# Reading a nanobody interface on a RimI-like acetylase, swap by swap

The surface this nanobody covers is a stretch of β-strands, with an adjoining loop and a helical patch, where aromatic side chains lie among charged and polar ones. It belongs to a ribosomal protein S18 acetylase RimI-like enzyme from Thermoactinomycetaceae.

Target sequence: MLSNNVQIRPIRETDLLGVQKVAHTTWFNTYNKILPEESIQKFLSHAYSLDHLKKSWEEDIKKTPRQFYVIADKDSIIGYGQLTERAPAEYELTRIYILPEFQGKGLGKRLLNQLIDTIHPLQRMFAWVEKENSVGRTFYQSMNFHVEKELQDNFFGTITTLLQYARK

Starting nanobody: EVQLVESGGGLVQPGGSLRLSCAASGFNFFDYWMSWVRQAPGKGLEWIGRINPYDYPSYNPSLKSLVTISRDNSKNTLYLQMNSLRAEDTATYYCARINAYDNELDYWGQGTTVTVSS

Predicted structure:
Amino acid sequence: MLSNNVQIRPIRETDLLGVQKVAHTTWFNTYNKILPEESIQKFLSHAYSLDHLKKSWEEDIKKTPRQFYVIADKDSIIGYGQLTERAPAEYELTRIYILPEFQGKGLGKRLLNQLIDTIHPLQRMFAWVEKENSVGRTFYQSMNFHVEKELQDNFFGTITTLLQYARK
Amino acid sequence: EVQLVESGGGLVQPGGSLRLSCAASGFNFFDYWMSWVRQAPGKGLEWIGRINPYDYPSYNPSLKSLVTISRDNSKNTLYLQMNSLRAEDTATYYCARINAYDNELDYWGQGTTVTVSS
């Protein structure tokens, strides 16, 4: 159960291992029936290595405002989210994940709204979502995102279809 | 401030090989999909392929057996390996950054010219 001290705050260097653990749990939970297990493991080993996470944190601390946030229950990391500015006032939601046992409690909405409220000006936000990820697609629909395009990606040896969800 | 600088072009005999490089600066290279495109003299642009941030490429099917795209994120460098070159591979070769929103090429290098001639 969540404590009364749940915080949504910018990522700290001391959070990186916690983020890695959340990523490992959530990627297997979300994608194990969509992507080959080997591909998921290769992705996690590259994109969520501590070295890669540290580089992401180093880039984020240079930004004003900060764009990489965690959901923390005391010192336990239970979720995270990251925006990446792709053009002036145009942001990609490049990461958003919450541990399965804490999903369905409005935390994803709180995290996304915190990120949105932090960024000014904001003219467009978008995310790329696996076509077969029905849970993720439902979340973006509930946050008033709409599909605008699709593309093919070579995800660690597996060809997949990504849908772009966007909102104003 | 985004800059892409191709190198490694030149004169090569038919059947030869070349490795082209593209040095990237002014952006977080590891966050972007990248692409190679070529233009033969008097012809339109021909897309060669793209590569995602994780070093996994996708190719124009007609060129797939002829080229290899790779990247080294620690060096902010994109590569194009070409083997068994033919006269029709004579072209200016461009690296370009893929815009994450619309999947279009938003920044281009000046190009490097490859001439395949006996």

Residues are numbered sequentially along each chain, without an antibody numbering scheme. At the start, the nanobody's CDR1 loop lies against target H52, K55, E59 and R86. CDR2 reaches from target F43 to the segment between Q152 and G157, and CDR3 sits on the strands around target F126 and W128.

All structures and binding outcomes here are computational estimates, and none has been measured. Each variant is compared with the reference, meaning the best design up to that point.

## 1. D102T

With D102T in CDR3, predicted affinity is much higher. Aspartate and threonine both only graze target K149, and binder N28 loses its contact with target E59, so the contacts do not explain the gain. This variant becomes the reference.

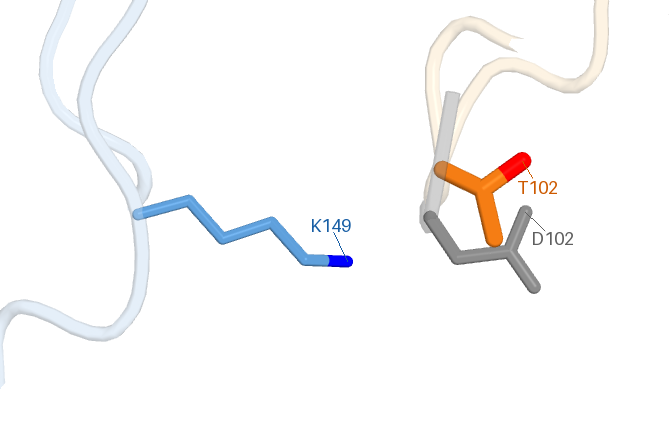
D102T beside target K149, with the old side chain in gray, the new one in orange and the target in blue. The close-ups each come from a single predicted structure, whose polar contacts are dashed; the discussion ignores those that don't recur across predictions.

## 2. F30N

The CDR1 swap F30N makes a far poorer predicted binder. Phenylalanine rests against target K55 on a helix, while the asparagine variant cannot be placed with confidence. A small amide probably cannot replace a broad ring lying along lysine's hydrocarbon stem.

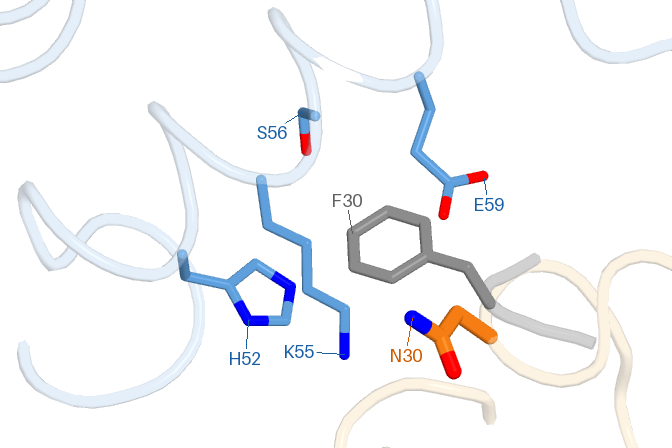
F30N with target H52, K55, S56 and E59.

## 3. R50Y

R50Y, in CDR2, comes out far behind in the prediction. Arginine has no consistent target contact in the reference, yet tyrosine leaves the complex without a reliable arrangement. No lost contact accounts for this, though a rigid ring may fit badly where a flexible, positive chain sat.

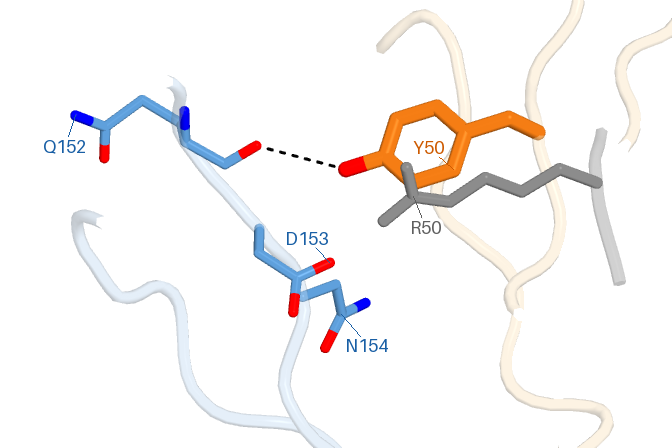
R50Y with target Q152, D153 and N154.

## 4. Y54T

Y54T is predicted to be strongly deleterious. This CDR2 tyrosine nestles against target F43, H46 and F156, a cluster of rings from a helix and a loop. With threonine the binding mode becomes uncertain, plausibly because the side chain is too short to span that cluster.

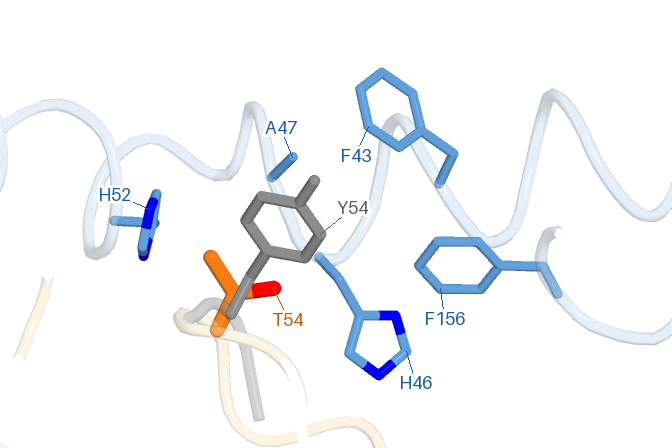
Y54T laid onto the reference pose, with target F43, H46, A47, H52 and F156.

## 5. D31I

Predicted affinity is far lower with D31I in CDR1. The aspartate hydrogen-bonds to target R86 through its backbone, and the variant has no dependable placement. Isoleucine has the same backbone, so the cause may be its branched bulk or the loss of negative charge near the arginine.

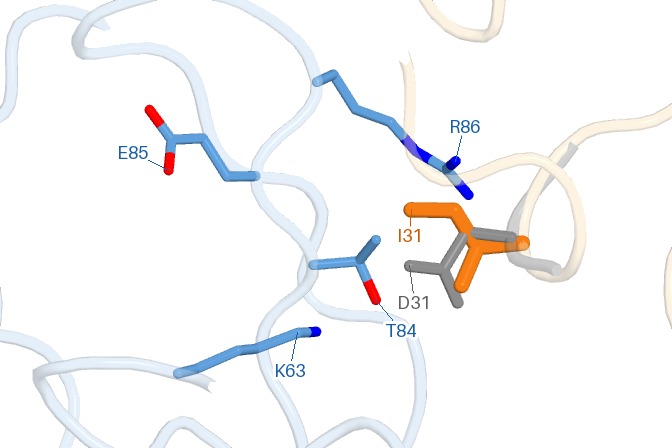
D31I laid onto the reference pose, with target K63, T84, E85 and R86.

## 6. Y54S

The Y54S variant is a much poorer predicted binder. Serine offers a hydroxyl but no ring to set against target F43, H46 and F156, and no convincing complex emerges. A hydroxyl alone appears to be no substitute for tyrosine.

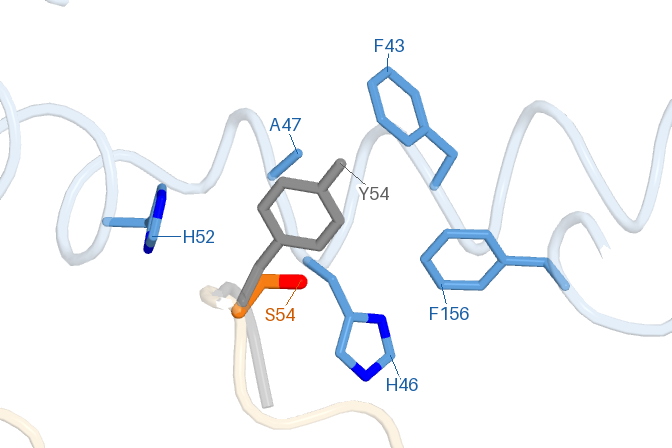
Y54S overlaid on the reference pose, among target F43, H46, A47, H52 and F156.

## 7. Y101H

Y101H, in CDR3, falls far behind in the prediction. Tyrosine lies against target R124, F126 and Q164 and hydrogen-bonds to R124 and E148. The histidine variant's position on the target is unresolved, perhaps because the smaller ring cannot provide the same packing and polar reach.

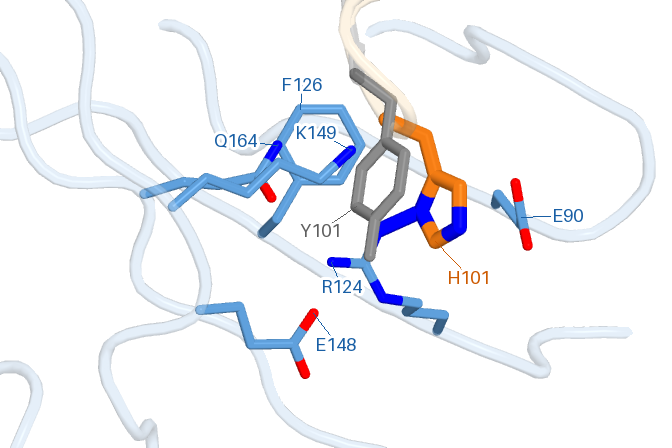
Y101H with target E90, R124, F126, E148, K149 and Q164.

## 8. Y54Q/Y56H

The paired CDR2 swaps Y54Q/Y56H lower predicted affinity sharply. Both tyrosines touch target F156 in the reference, and binder Y54 also meets target F43 and H46. The variant yields no trustworthy pose. Lost aromatic packing is a likely cause, but this pair cannot show how the blame divides.

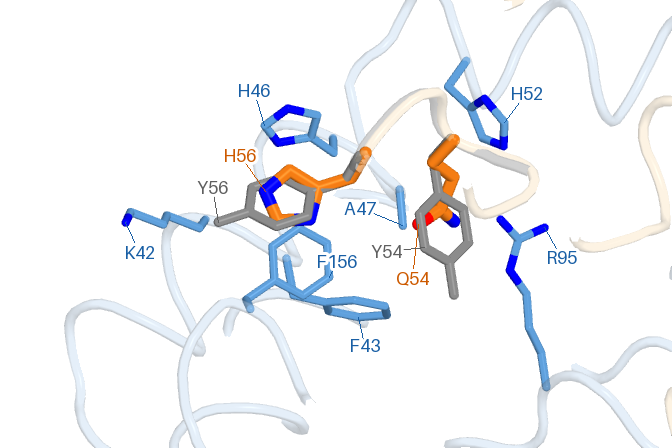
Y54Q/Y56H laid onto the reference pose, with target residues including K42, F43, H46 and F156.

## 9. R50K

R50K gives a better predicted binder. Where arginine had no steady partner, lysine forms a salt bridge with target D153, suggesting that its more compact charged tip fits this strand better. Elsewhere, binder Y54 gains a backbone hydrogen bond to target H46 but leaves target F156. Binder Y56 picks up target K42, and binder Y32 loses target R86. The swap joins D102T in the reference.

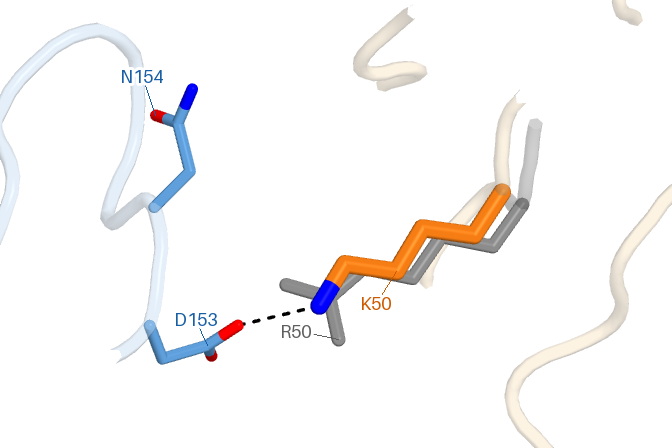
R50K with target D153 and N154.

## 10. N28S/F30T

In CDR1, N28S/F30T is predicted to be highly deleterious. In the current reference, binder N28 hydrogen-bonds to target E59, and binder F30 lies across target H52, K55, S56 and E59. With both shortened, the model cannot settle on a complex. The hold on this helix probably weakens, through either swap or both.

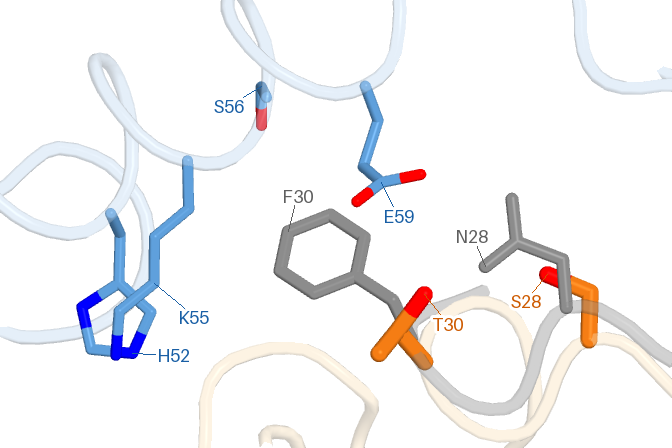
N28S/F30T with target H52, K55, S56 and E59.

## 11. Y54Q

On its own, Y54Q leaves predicted affinity far lower. Tyrosine here contacts target F43, H46, A47 and H52, whereas the glutamine variant has no reliable placement. Glutamine reaches further than serine or threonine, so the ring's flat surface looks like the feature all of them lack.

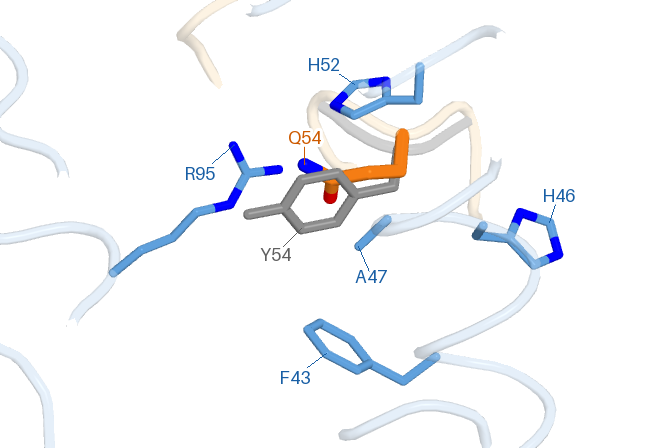
Y54Q laid onto the reference pose, with target F43, H46, A47, H52 and R95.

## 12. Y56L

Y56L is predicted to be neutral. Leucine keeps tyrosine's contacts with target K42, H46 and F156 and adds F43, while binder Y54 loses its backbone hydrogen bond to target H46. Hydrophobic bulk seems sufficient here, even without a ring. The reference keeps tyrosine.

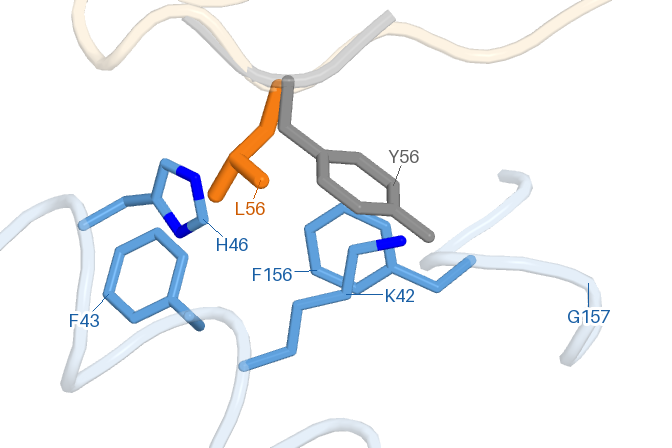
Y56L with target K42, F43, H46, F156 and G157.

## 13. Y56V

Y56V comes out behind in the prediction. Valine still meets target H46 and F156 but no longer reaches K42. Binder Y54 again loses its backbone hydrogen bond, but since leucine tolerates that loss, valine's shorter reach is the likelier explanation.

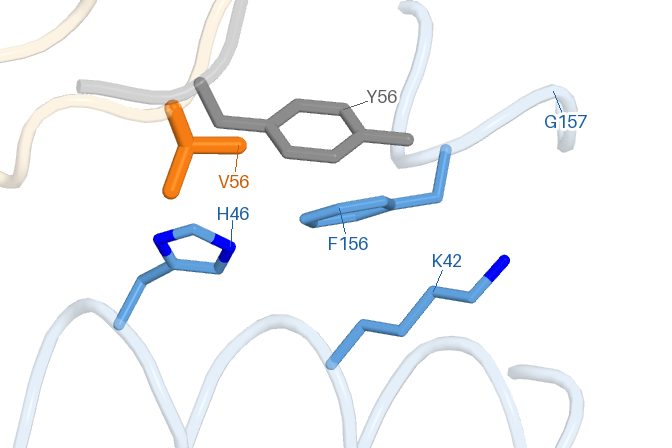
Y56V with target K42, H46, F156 and G157.

## 14. S58G

Predicted affinity is lower with S58G in CDR2. Serine only brushes target N154, and glycine makes no lasting contact. So little contact is lost that added backbone flexibility may be part of the cost.

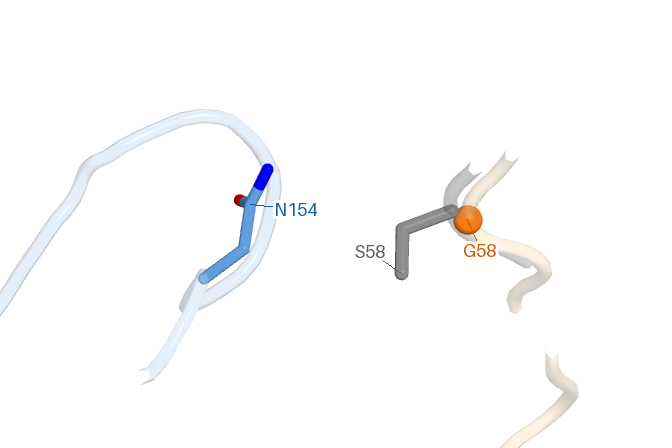
S58G beside target N154.

## 15. Y56R

Y56R makes a far poorer predicted binder. Tyrosine's packing against target K42, H46 and F156 gives way to an uncertain binding mode. Arginine has ample length, but its positive charge probably sits badly beside that lysine and the nearby rings.

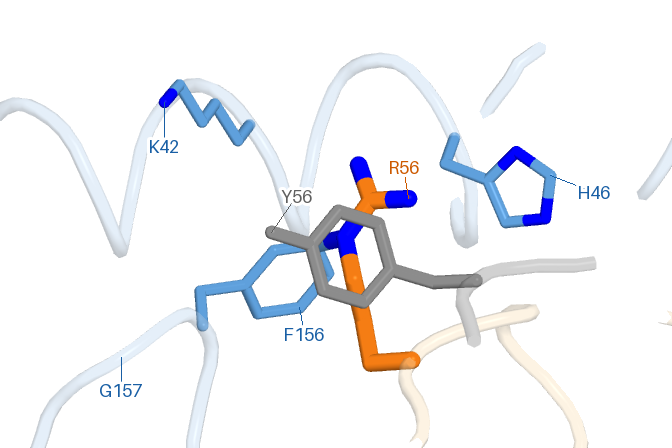
Y56R with target K42, H46, F156 and G157.

## 16. S58N/N103Q

Together, S58N/N103Q are predicted to be beneficial. In CDR2, N58 hydrogen-bonds to the backbone of target N154, a residue that serine hardly reached. In CDR3, the longer Q103 keeps asparagine's contact with target L151 and adds W128.

The surroundings shift too. Binder W33 gains packing on target L151 and D153, and binder K50 trades its salt bridge for a hydrogen bond to the backbone of target Q152. Binder F30 and D31 lose contact with target S56 and T84, respectively. Neither swap can take sole credit, and both enter the reference.

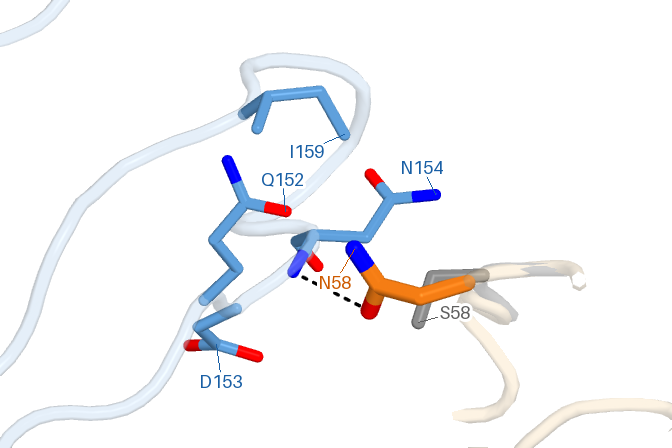
S58N, with the old binder laid onto the new pose, near target Q152, D153, N154 and I159.

## 17. N58T

N58T comes out about level in the prediction. Threonine gives up the hydrogen bond to the backbone of target N154 and only skims that residue, which suggests the bond is dispensable. Asparagine stays in the reference.

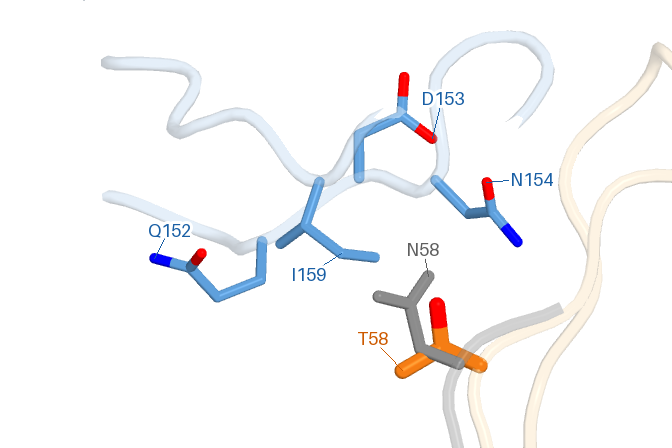
N58T with target Q152, D153, N154 and I159.

## 18. A100Y/Y101S

With A100Y/Y101S in CDR3, predicted affinity is lower. Binder Y100 keeps alanine's packing on target R86 and adds a hydrogen bond to it, but loses the contact with target F126 and the backbone hydrogen bond to W128. Binder D31 also loses its bond to target R86.

Binder S101 still touches target F126 and keeps its backbone bond to Q164. It hydrogen-bonds to target E90 and R124 in place of E148, and packs less widely than tyrosine. The new polar contacts apparently do not repay the losses, though the effects of the two swaps cannot be separated.

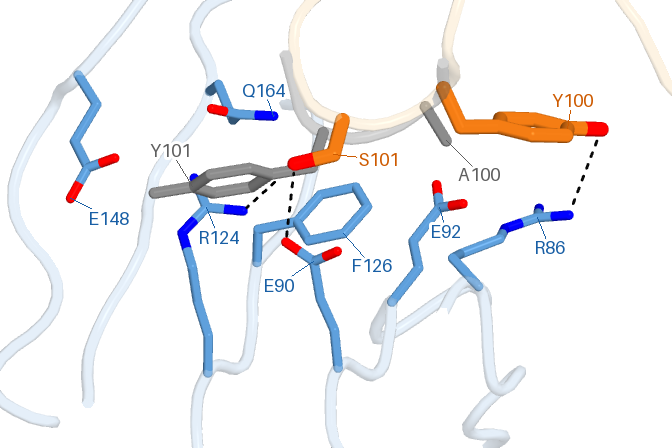
A100Y/Y101S with target R86, E90, E92, R124, F126, E148 and Q164.

## The final design and what this target favors

Variant 16 ranks highest, carrying D102T/R50K/S58N/N103Q. It is a far better predicted binder than the starting nanobody, and its interface is modelled with confidence.

Final sequence: EVQLVESGGGLVQPGGSLRLSCAASGFNFFDYWMSWVRQAPGKGLEWIGKINPYDYPNYNPSLKSLVTISRDNSKNTLYLQMNSLRAEDTATYYCARINAYTQELDYWGQGTTVTVSS

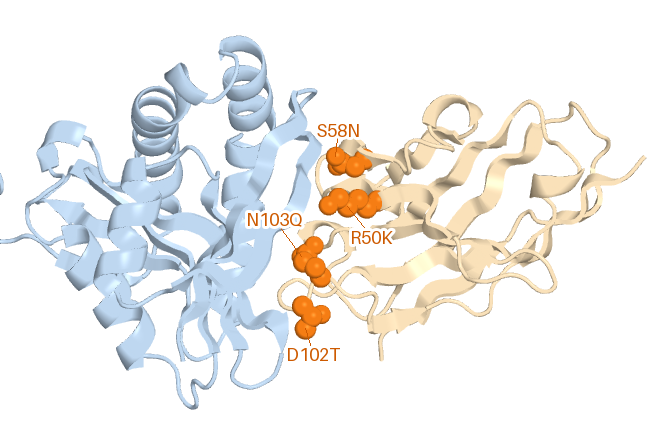
The whole final complex, with the target in pale blue, the binder in pale orange and the side chains that differ from the start as orange spheres.

The predictions favor an interface built around binder Y54 and Y101. Y54 fills the cluster of target F43, H46 and F156, where serine, threonine and glutamine all fare badly. Y101 combines packing on target F126 with a hydrogen bond to E148, and histidine is a poor stand-in. Moving the tyrosine onto neighboring A100 and leaving serine behind is also disfavored. In CDR1, the predictions favor keeping D31 beside target R86 and keeping F30, even though that ring is not among the final model's main contacts.

Along target L151 to N154, binder W33 supplies packing, while K50, N52, N58 and the backbone of P57 supply hydrogen bonds. Lysine is preferred to arginine at binder position 50, and tyrosine is best avoided there. Position 58 accepts asparagine or threonine, while glycine is disfavored. Position 56 calls for a sizeable, uncharged side chain such as tyrosine or leucine, with valine apparently too short and arginine far worse. In CDR3, the predictions strongly favor threonine over aspartate at 102, and support glutamine at 103 against target W128 and L151, at least alongside asparagine or threonine at binder position 58.